Mutating an antibody Fv against a bis(5'-nucleosyl)-tetraphosphatase

An exposed glutamate stands out at this site, sitting in a loop of the target and ringed by side chains from the antibody's heavy chain. The target is the asymmetrical bis(5'-nucleosyl)-tetraphosphatase of a candidate division WOR-3 bacterium. Every structure and effect described here comes from computer modelling, and none has been measured.

Target: MKPLKKVKEVSSGFVVYTIDRERILYLLLKHTTHWSFPKGHIEHRDNNDLLATAKREMMEETGIENFEIIDGFHKVLSYTFIKDNAEVTKDVHYFLARCFKKEPIELSKEHTDYGWFPLRVAYIKLKFENARELLLEAHEFIKKIHGI

Starting Fv: VH: EVKLHQSGAELVNPGASVKISCKAPGYLFRSSKIEWVKQRPGHGLEWIGEIYTKDGDTNYNEKFKDKATFTADTSSNTAYMQLSSLTSDDSAVYYCAKILQGYWGQGTTVTVSS VL: DIELTQSPSSMYASLGERVTITCKASQDIDYYVNWFQQKPGKSPKTLIYHADNLMDGVPSRFSGSGSGQDYSLIISSLEFEDMGIYYCLQYKDKPWTFGGGTKLELK

Folding the sequences together gives this model.
Amino acid sequence: MKPLKKVKEVSSGFVVYTIDRERILYLLLKHTTHWSFPKGHIEHRDNNDLLATAKREMMEETGIENFEIIDGFHKVLSYTFIKDNAEVTKDVHYFLARCFKKEPIELSKEHTDYGWFPLRVAYIKLKFENARELLLEAHEFIKKIHGI
Amino acid sequence: EVKLHQSGAELVNPGASVKISCKAPGYLFRSSKIEWVKQRPGHGLEWIGEIYTKDGDTNYNEKFKDKATFTADTSSNTAYMQLSSLTSDDSAVYYCAKILQGYWGQGTTVTVSS
Amino acid sequence: DIELTQSPSSMYASLGERVTITCKASQDIDYYVNWFQQKPGKSPKTLIYHADNLMDGVPSRFSGSGSGQDYSLIISSLEFEDMGIYYCLQYKDKPWTFGGGTKLELK
């Protein structure tokens, strides 16, 4: 029995939120059957700058130009899966971005839907436990920085 | 300020082809897709279709799939629409746009002589 | 294809008047509607996106409303610069389709 190749993948993205009429809303994108935050693979043109990757993927996946990066939030989601006879370990680095309103959205091809969701709905739509934990951590951080 | 810049007006013979260009800033060009829109007096606005600029995938309105061909050149951040087998019905103003983001080119007038 | 029926096709209104333009879809479009203004010789300008969100730089006298198949653009107090043609667009399903337009002229 041959051992599988081991491959590492690195992605970066944002937990994206806005405050609408004193409610925190989270932007989720739908890829095939699952919802997630905007993210994508690091590319050579990003010069190994994870935040540059996150900014580029934000624009490419959602078309959002106007947002503020919130300092002091950086979380890593790590998981392993089998792909093309390789064991892939993927790290997704999440930062925090605030939009000033529910910005107009232009989805990238691989996404079929989007939405701005309050915490409870976002939690339900994020089916993976680590993504749910990320959401809850972001929610507490956002409440702290906005005094709510 | 116009973020999407289109090529100039065209006067062409019936049966010929024309190629319209649409140049965008790189950050905007790489974002999702560029749409193409036709406007004739008395016929309003018609969505011709779209091209995803990263991989060149296209979606055409069925009405235009034998009329229009989209391409994109990532090295020049320029999208193109070629219109073929021109008739007087193709005389119109053509826009490139990122409609949902609110960016429209200045328009390209195509006039097909009779 | 989803058809958008825009009403009225043209109208005259006075300065300060409240103007309402309607857009009826042939099926439910679930708030996937944008509104545009076009002045003579100019490109369309987005006023309202996703039914009721005001685009940056658009005066607050413009608003959008509606649900299901029925949507409206409202100008609360008409100003001289509001002359032009107004269009709705649905982006629920492809092909994306526009309403026939409403020409707004001052009395």
């Amino acid at each position: 029995m041959k051992p599988l190749k081991k491959v590492k993948e690195v992605s970066s993205g944002f937990v994206v939120y806005t405050i609408d009429r004193e409610r925190i809303l989270y932007l989720l994108l739908k890829h095939t059957t699952h919802w997630s935050f905007p993210k994508g693979h690091i590319e050579h043109r990003d010069n190994n700058d994870l935040l540059a990757t996150a900014k580029r993927e934000m624009m490419e996946e959602t078309g959002i130009e106007n947002f503020e990066i919130i300092d002091g939030f950086h979380k890593v989601l790590s998981y392993t899966f089998i792909k093309d006879n390789a064991e892939v370990t993927k790290d997704v680095h999440y930062f925090l971005a605030r939009c000033f309103k529910k910005e107009p959205i232009e989805l990238s091809k691989e996404h079929t839907d989007y939405g701005w969701f309050p915490l409870r709905v976002a939690y339900i739509k994020l089916k993976f436990e680590n993504a749910r934990e990320l959401l809850l951590e972001a929610h507490e951080f956002i409440k702290k920085i906005h005094g709510i | 300020e116009v973020k999407l810049h289109q090529s100039g007006a065209e006067l062409v013979n019936p049966g010929a082809s024309v190629k319209i260009s649409c140049k965008a800033p790189g950050y905007l060009f790489r974002s999702s897709k560029i749409e193409w829109v036709k406007q004739r007096p008395g016929h309003g606005l018609e969505w011709i279709g779209e091209i995803y600029t990263k991989d060149g995938d296209t979606n055409y309105n069925e009405k235009f799939k034998d009329k229009a061909t989209f391409t994109a050149d990532t090295s020049s951040n320029t999208a193109y629409m070629q219109l073929s087998s021109l008739t007087s019905d193709d005389s119109a103003v053509y826009y490139c746009a990122k409609i949902l983001q609110g960016y429209w080119g200045q328009g390209t007038t195509v006039t097909v002589s009779s | 294809d989803i058809e958008l029926t825009q009403s009225p096709s043209s109208m005259y209104a006075s300065l300060g008047e409240r103007v309402t333009i309607t857009c009826k879809a042939s099926q439910d479009i679930d708030y996937y509607v944008n509104w545009f203004q076009q002045k003579p010789g100019k490109s369309p300008k987005t006023l309202i996106y996703h039914a009721d969100n005001l685009m940056d730089g658009v005066p607050s006298r413009f608003s959008g409303s509606g649900s299901g198949q029925d949507y409206s653009l409202i100008i609360s107090s008409l100003e001289f610069e509001d002359m032009g043609i107004y269009y709705c667009l649905q982006y629920k399903d492809k092909p994306w389709t526009f309403g026939g337009g409403t020409k707004l002229e001052l009395k």

Numbering runs sequentially along each chain, with no antibody scheme. That glutamate is target E106, in a loop running from K101 to K109. The site also includes helical R45, M59 and E60, loop residues G63 and E65, and D113 and Y114 on a strand. Each variant is compared with the baseline, the best design up to that point.

With VH Y52->E/L100->A, predicted affinity decreases. In the baseline, Y52 in CDR-H2 lies against target K109, and L100 in CDR-H3 against E106. Both mutations remove nonpolar surface, but the variant has no reliable pose and their effects cannot be separated.

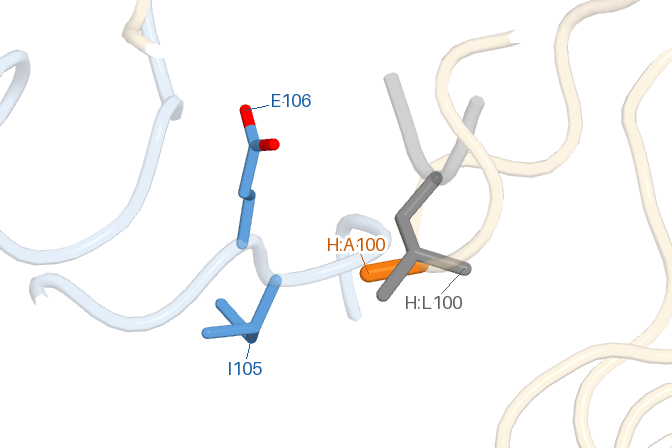
VH L100->A near target I105 and E106, with the old side chain gray, the new one orange and target residues blue. These views use one predicted model apiece and draw its polar contacts as dashes; a bond that most other predictions lack is treated as absent in the text.

VL Y49->Q/L54->H is predicted to destabilize the complex. Framework Y49 rests on target E103 and P104 and hydrogen bonds to the K102 backbone, while the backbone of L54 in CDR-L2 bonds to target K101. The new placement is uncertain. Losing the ring is a plausible cost, though the histidine may contribute.

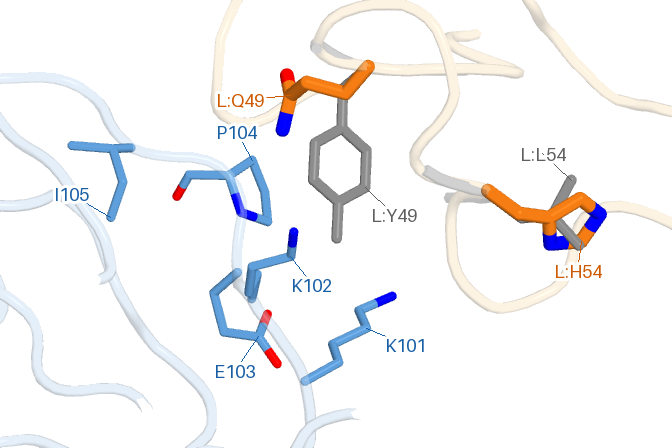
VL Y49->Q/L54->H laid onto the earlier pose, with target K101 to I105.

Computed binding goes down with VH D57->T. This CDR-H2 aspartate forms a salt bridge with target K109, which neutral threonine cannot do. The model places the variant poorly, but the missing charge is the likely cause.

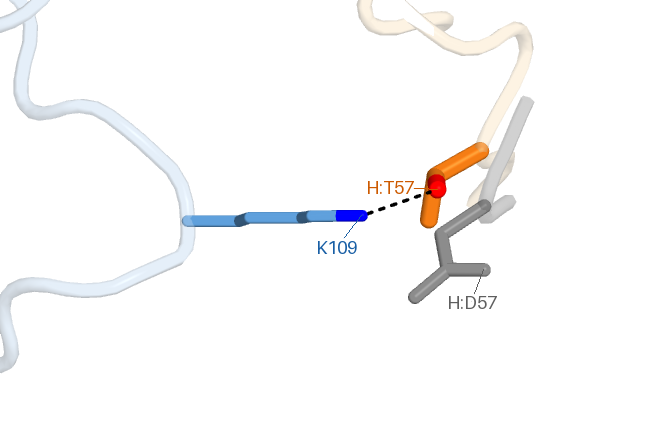
VH D57->T beside target K109.

For VH D57->R/VL Y91->E, predicted affinity decreases. Arginine would put a positive charge where target K109 had an acidic partner, and glutamate replaces a CDR-L3 ring that only grazes target Y114. With no trustworthy pose, either could be responsible.

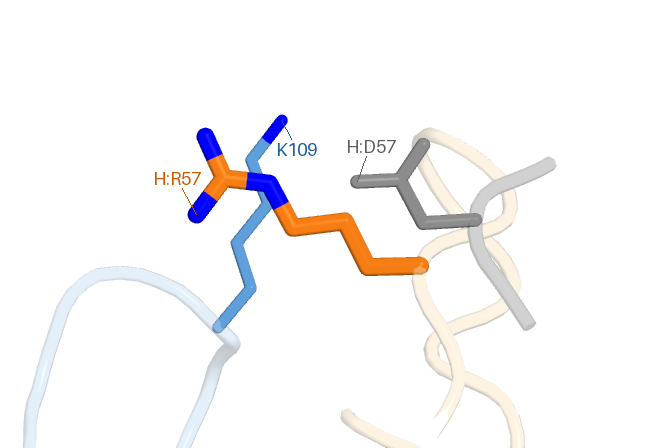
VH D57->R beside target K109.

VH R30->K/Y52->E sends computed binding down. R30 in CDR-H1 sits near target R45, and lysine preserves that pairing of like charges. Glutamate at 52 might seem a natural partner for target K109, yet neither variant carrying it docks convincingly. The ring may matter more than the charge, although this mutation is never tested alone.

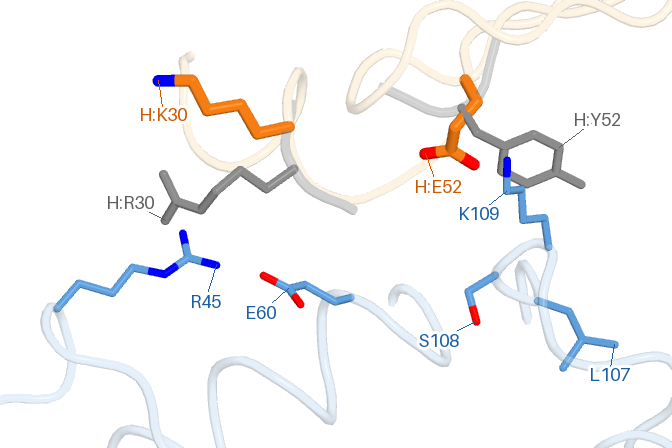
VH R30->K/Y52->E with target R45, E60, L107, S108 and K109.

On its own, VL Y91->H is predicted to destabilize the complex, and the pose becomes uncertain. The tyrosine's faint contact with target Y114 hardly explains this. It may instead support the neighboring loops or the pairing of VH with VL.

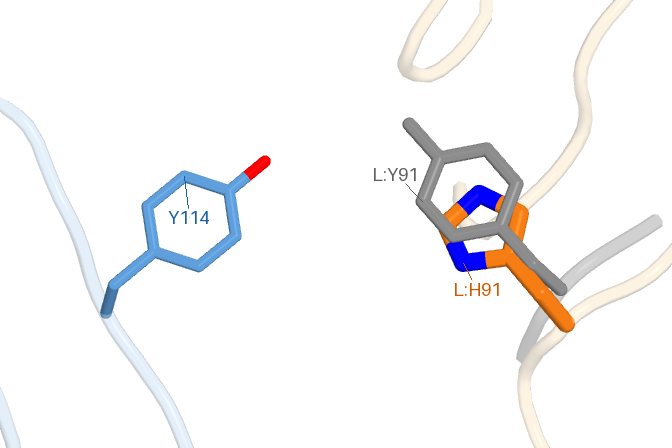
VL Y91->H near target Y114.

With VL Y31->D/D52->E, predicted affinity increases, and this becomes the baseline. Neither position, in CDR-L1 and CDR-L2 respectively, touches the target consistently before or after. The contacts offer no explanation and no way to divide the credit.

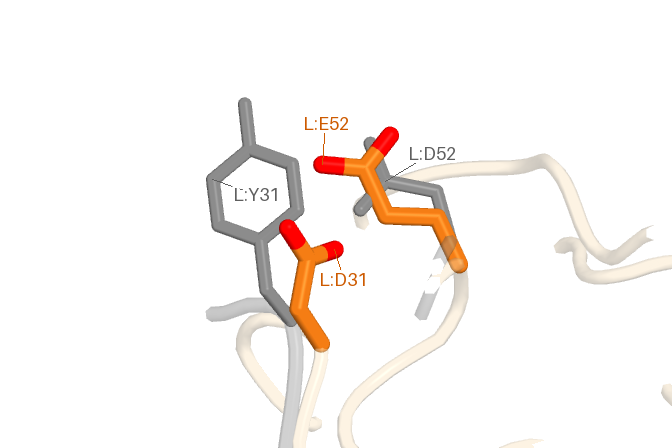
VL Y31->D/D52->E, with no target residue close enough to draw.

Computed binding goes down sharply with VL Y49->S. Serine keeps a hydroxyl but is too short to replace the ring lying on target E103 and P104, and no dependable pose emerges. Together with the glutamine variant, this suggests that the loop needs a broad, flat surface to lean on.

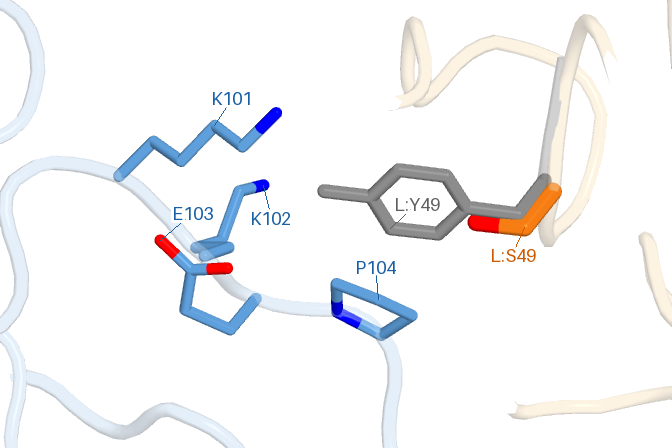
VL Y49->S laid onto the earlier pose, with target K101 to P104.

VL K94->L is predicted to stabilize the complex and is carried forward. This CDR-L3 position makes no lasting target contact as either residue. The only new feature is VH K54 lying near target R45, a like-charge pairing that cannot explain a gain, so the effect is presumably indirect.

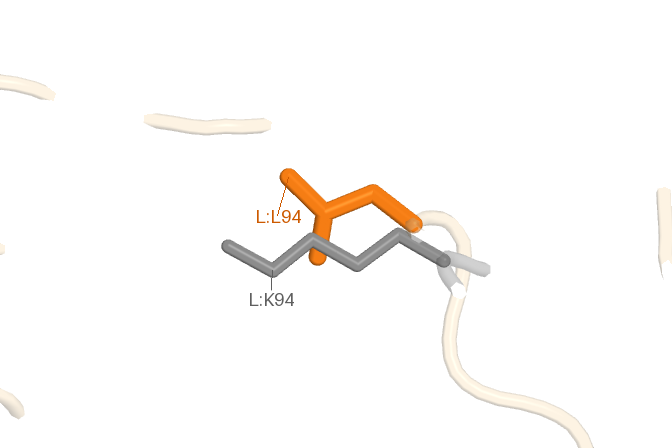
VL K94->L, with no target residue near enough to show.

With VH Q101->K, predicted affinity increases greatly, giving a new baseline. The CDR-H3 glutamine hydrogen bonds to the backbone of target G63 and packs against G63 and E106. Lysine keeps all of that and adds packing and a salt bridge with target E65. Nearby, VH Y27 gains contact with E65, while VH L100 loses its contact with E106. A long, positive side chain probably suits this acidic spot because it supplies a countercharge while still donating the backbone hydrogen bond.

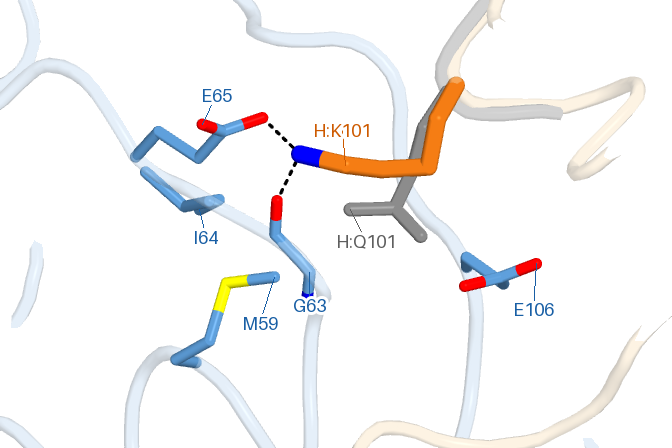
VH Q101->K with target M59, G63, I64, E65 and E106.

VH K54->S leaves computed binding about the same, so lysine stays. In CDR-H2 it bridges to target E60 but also sits near positive R45, whereas serine holds neither. Packing of VH Y27 on E65 and VH S31 on M59 also disappears. The lost attraction and the relieved repulsion may roughly cancel.

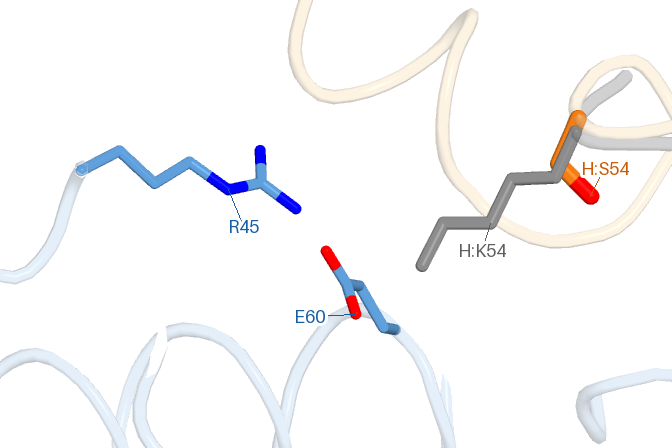
VH K54->S near target R45 and E60.

Predicted affinity is essentially unchanged by VL Y32->S/D56->E, and neither is kept. Serine gives up the CDR-L1 tyrosine's hydrogen bond to target D113. In CDR-L2, glutamate retains the salt bridge to target K101 and avoids the aspartate's closeness to acidic E103. VH Y27 again loses contact with E65. These changes may offset each other, or each may matter little.

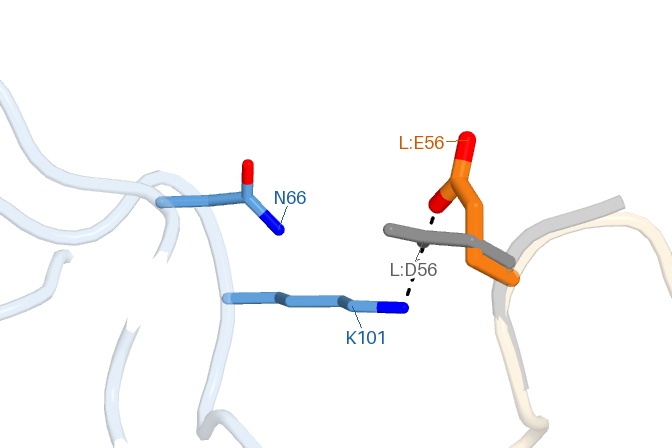
VL D56->E with target N66 and K101.

Computed binding goes up with VL Y32->K/Y49->F, and the pair joins the baseline. Lysine turns the hydrogen bond with target D113 into a salt bridge. Phenylalanine loses the bond to the target K102 backbone but packs along K102, E103 and P104. Neither mutation is isolated, though the result fits the idea that position 49 needs its ring more than its hydroxyl.

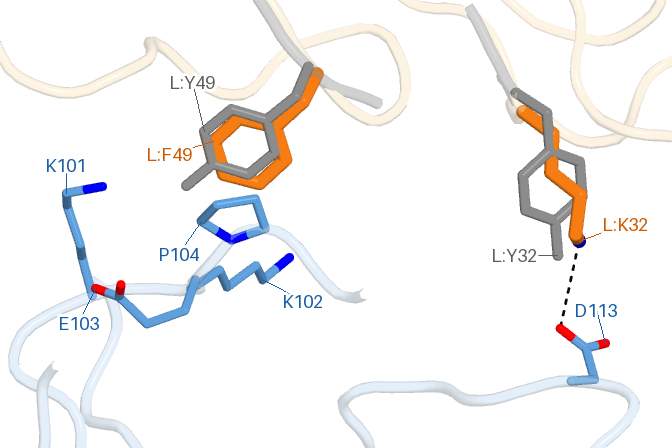
VL Y32->K/Y49->F with target K101 to P104 and D113.

VL D56->V is predicted to leave the complex about as stable, and aspartate is retained. Valine trades the salt bridge with target K101 for packing against the same lysine. An exposed charge pair competes with water, which may be why nonpolar contact serves equally well.

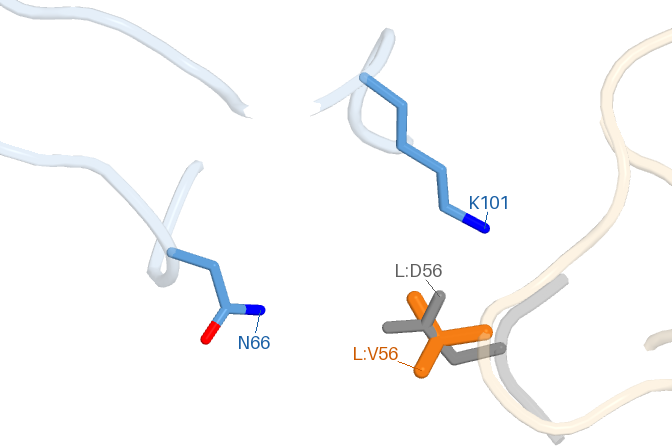
VL D56->V with target N66 and K101.

With VH S31->N, predicted affinity holds steady and the baseline stands. The CDR-H1 serine packs on target M59 and bonds to its backbone, while asparagine makes such contacts with E60 instead. VH S32 loses its hold on E106 and the L107 backbone, VH K33 packs on E106, and acidic VH E35 is no longer close to it. The loop seems to exchange one set of contacts for a comparable one.

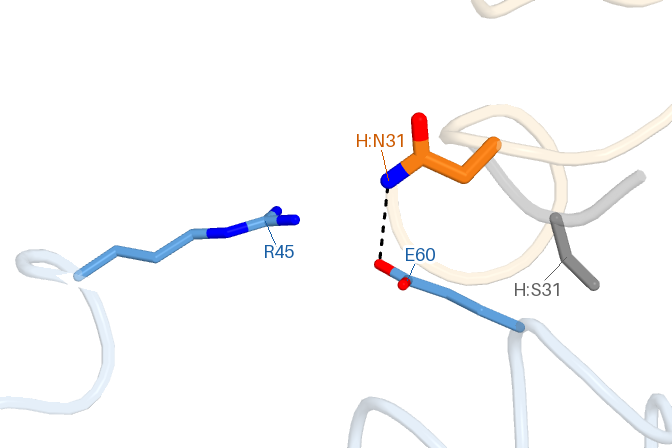
VH S31->N with target R45 and E60, the old binder laid onto the new pose.

VH Y52->L is predicted to destabilize the complex severely. Tyrosine packs against target K109, which leucine scarcely reaches. The interface also shifts: VH Y27 and S31 lose their packing and hydrogen bond, respectively, at M59, and VH R30 leaves R45. VH K101 picks up target E103 and P104, and VL F49 meets Y114, evidently without compensating. The ring probably both supports the lysine and helps position the heavy chain.

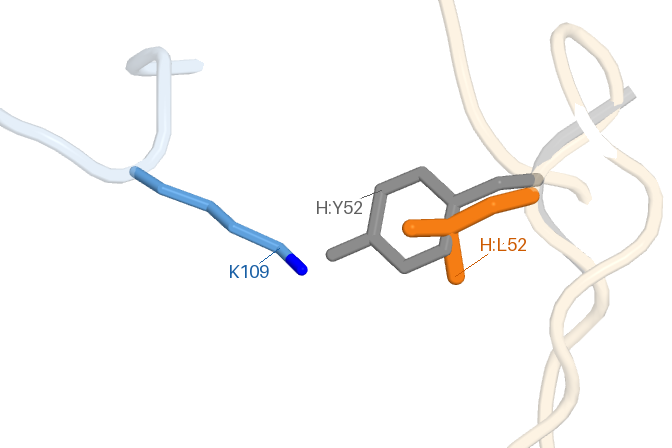
VH Y52->L beside target K109, the old binder laid onto the new pose.

The best design overall carries VH Q101->K and VL Y31->D/Y32->K/Y49->F/D52->E/K94->L. Its predicted affinity is far above that of the start, and its interface is modelled with confidence.

Final Fv: VH: EVKLHQSGAELVNPGASVKISCKAPGYLFRSSKIEWVKQRPGHGLEWIGEIYTKDGDTNYNEKFKDKATFTADTSSNTAYMQLSSLTSDDSAVYYCAKILKGYWGQGTTVTVSS VL: DIELTQSPSSMYASLGERVTITCKASQDIDDKVNWFQQKPGKSPKTLIFHAENLMDGVPSRFSGSGSGQDYSLIISSLEFEDMGIYYCLQYKDLPWTFGGGTKLELK

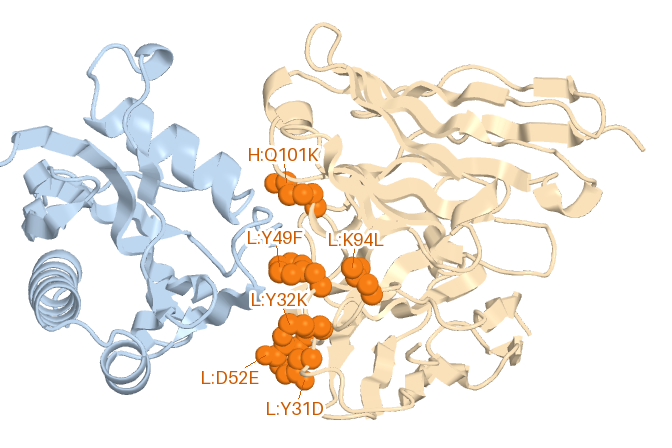
The final complex, target pale blue and binder pale orange, with side chains that differ from the start as orange spheres.

The predictions favor positive charges facing this target's acidic residues. The clearest case is lysine at VH 101, bridging to E65 and bonding to the G63 backbone. In the final model, VH K98 also pairs with E106, and VL K32 with D113, though that mutation is only assessed alongside F49. Target K109 is best served by tyrosine at VH 52 with aspartate at VH 57, and the K102 to P104 stretch by an aromatic ring at VL 49.

The models argue against small or nonaromatic polar residues at VL 49, replacing VH Y52 or VL Y91, and removing the charge at VH 57. VH 31, VH 54 and VL 56 tolerate the substitutions tried. VL D31 with E52, and VL L94, are favored too, for reasons the contacts do not reveal.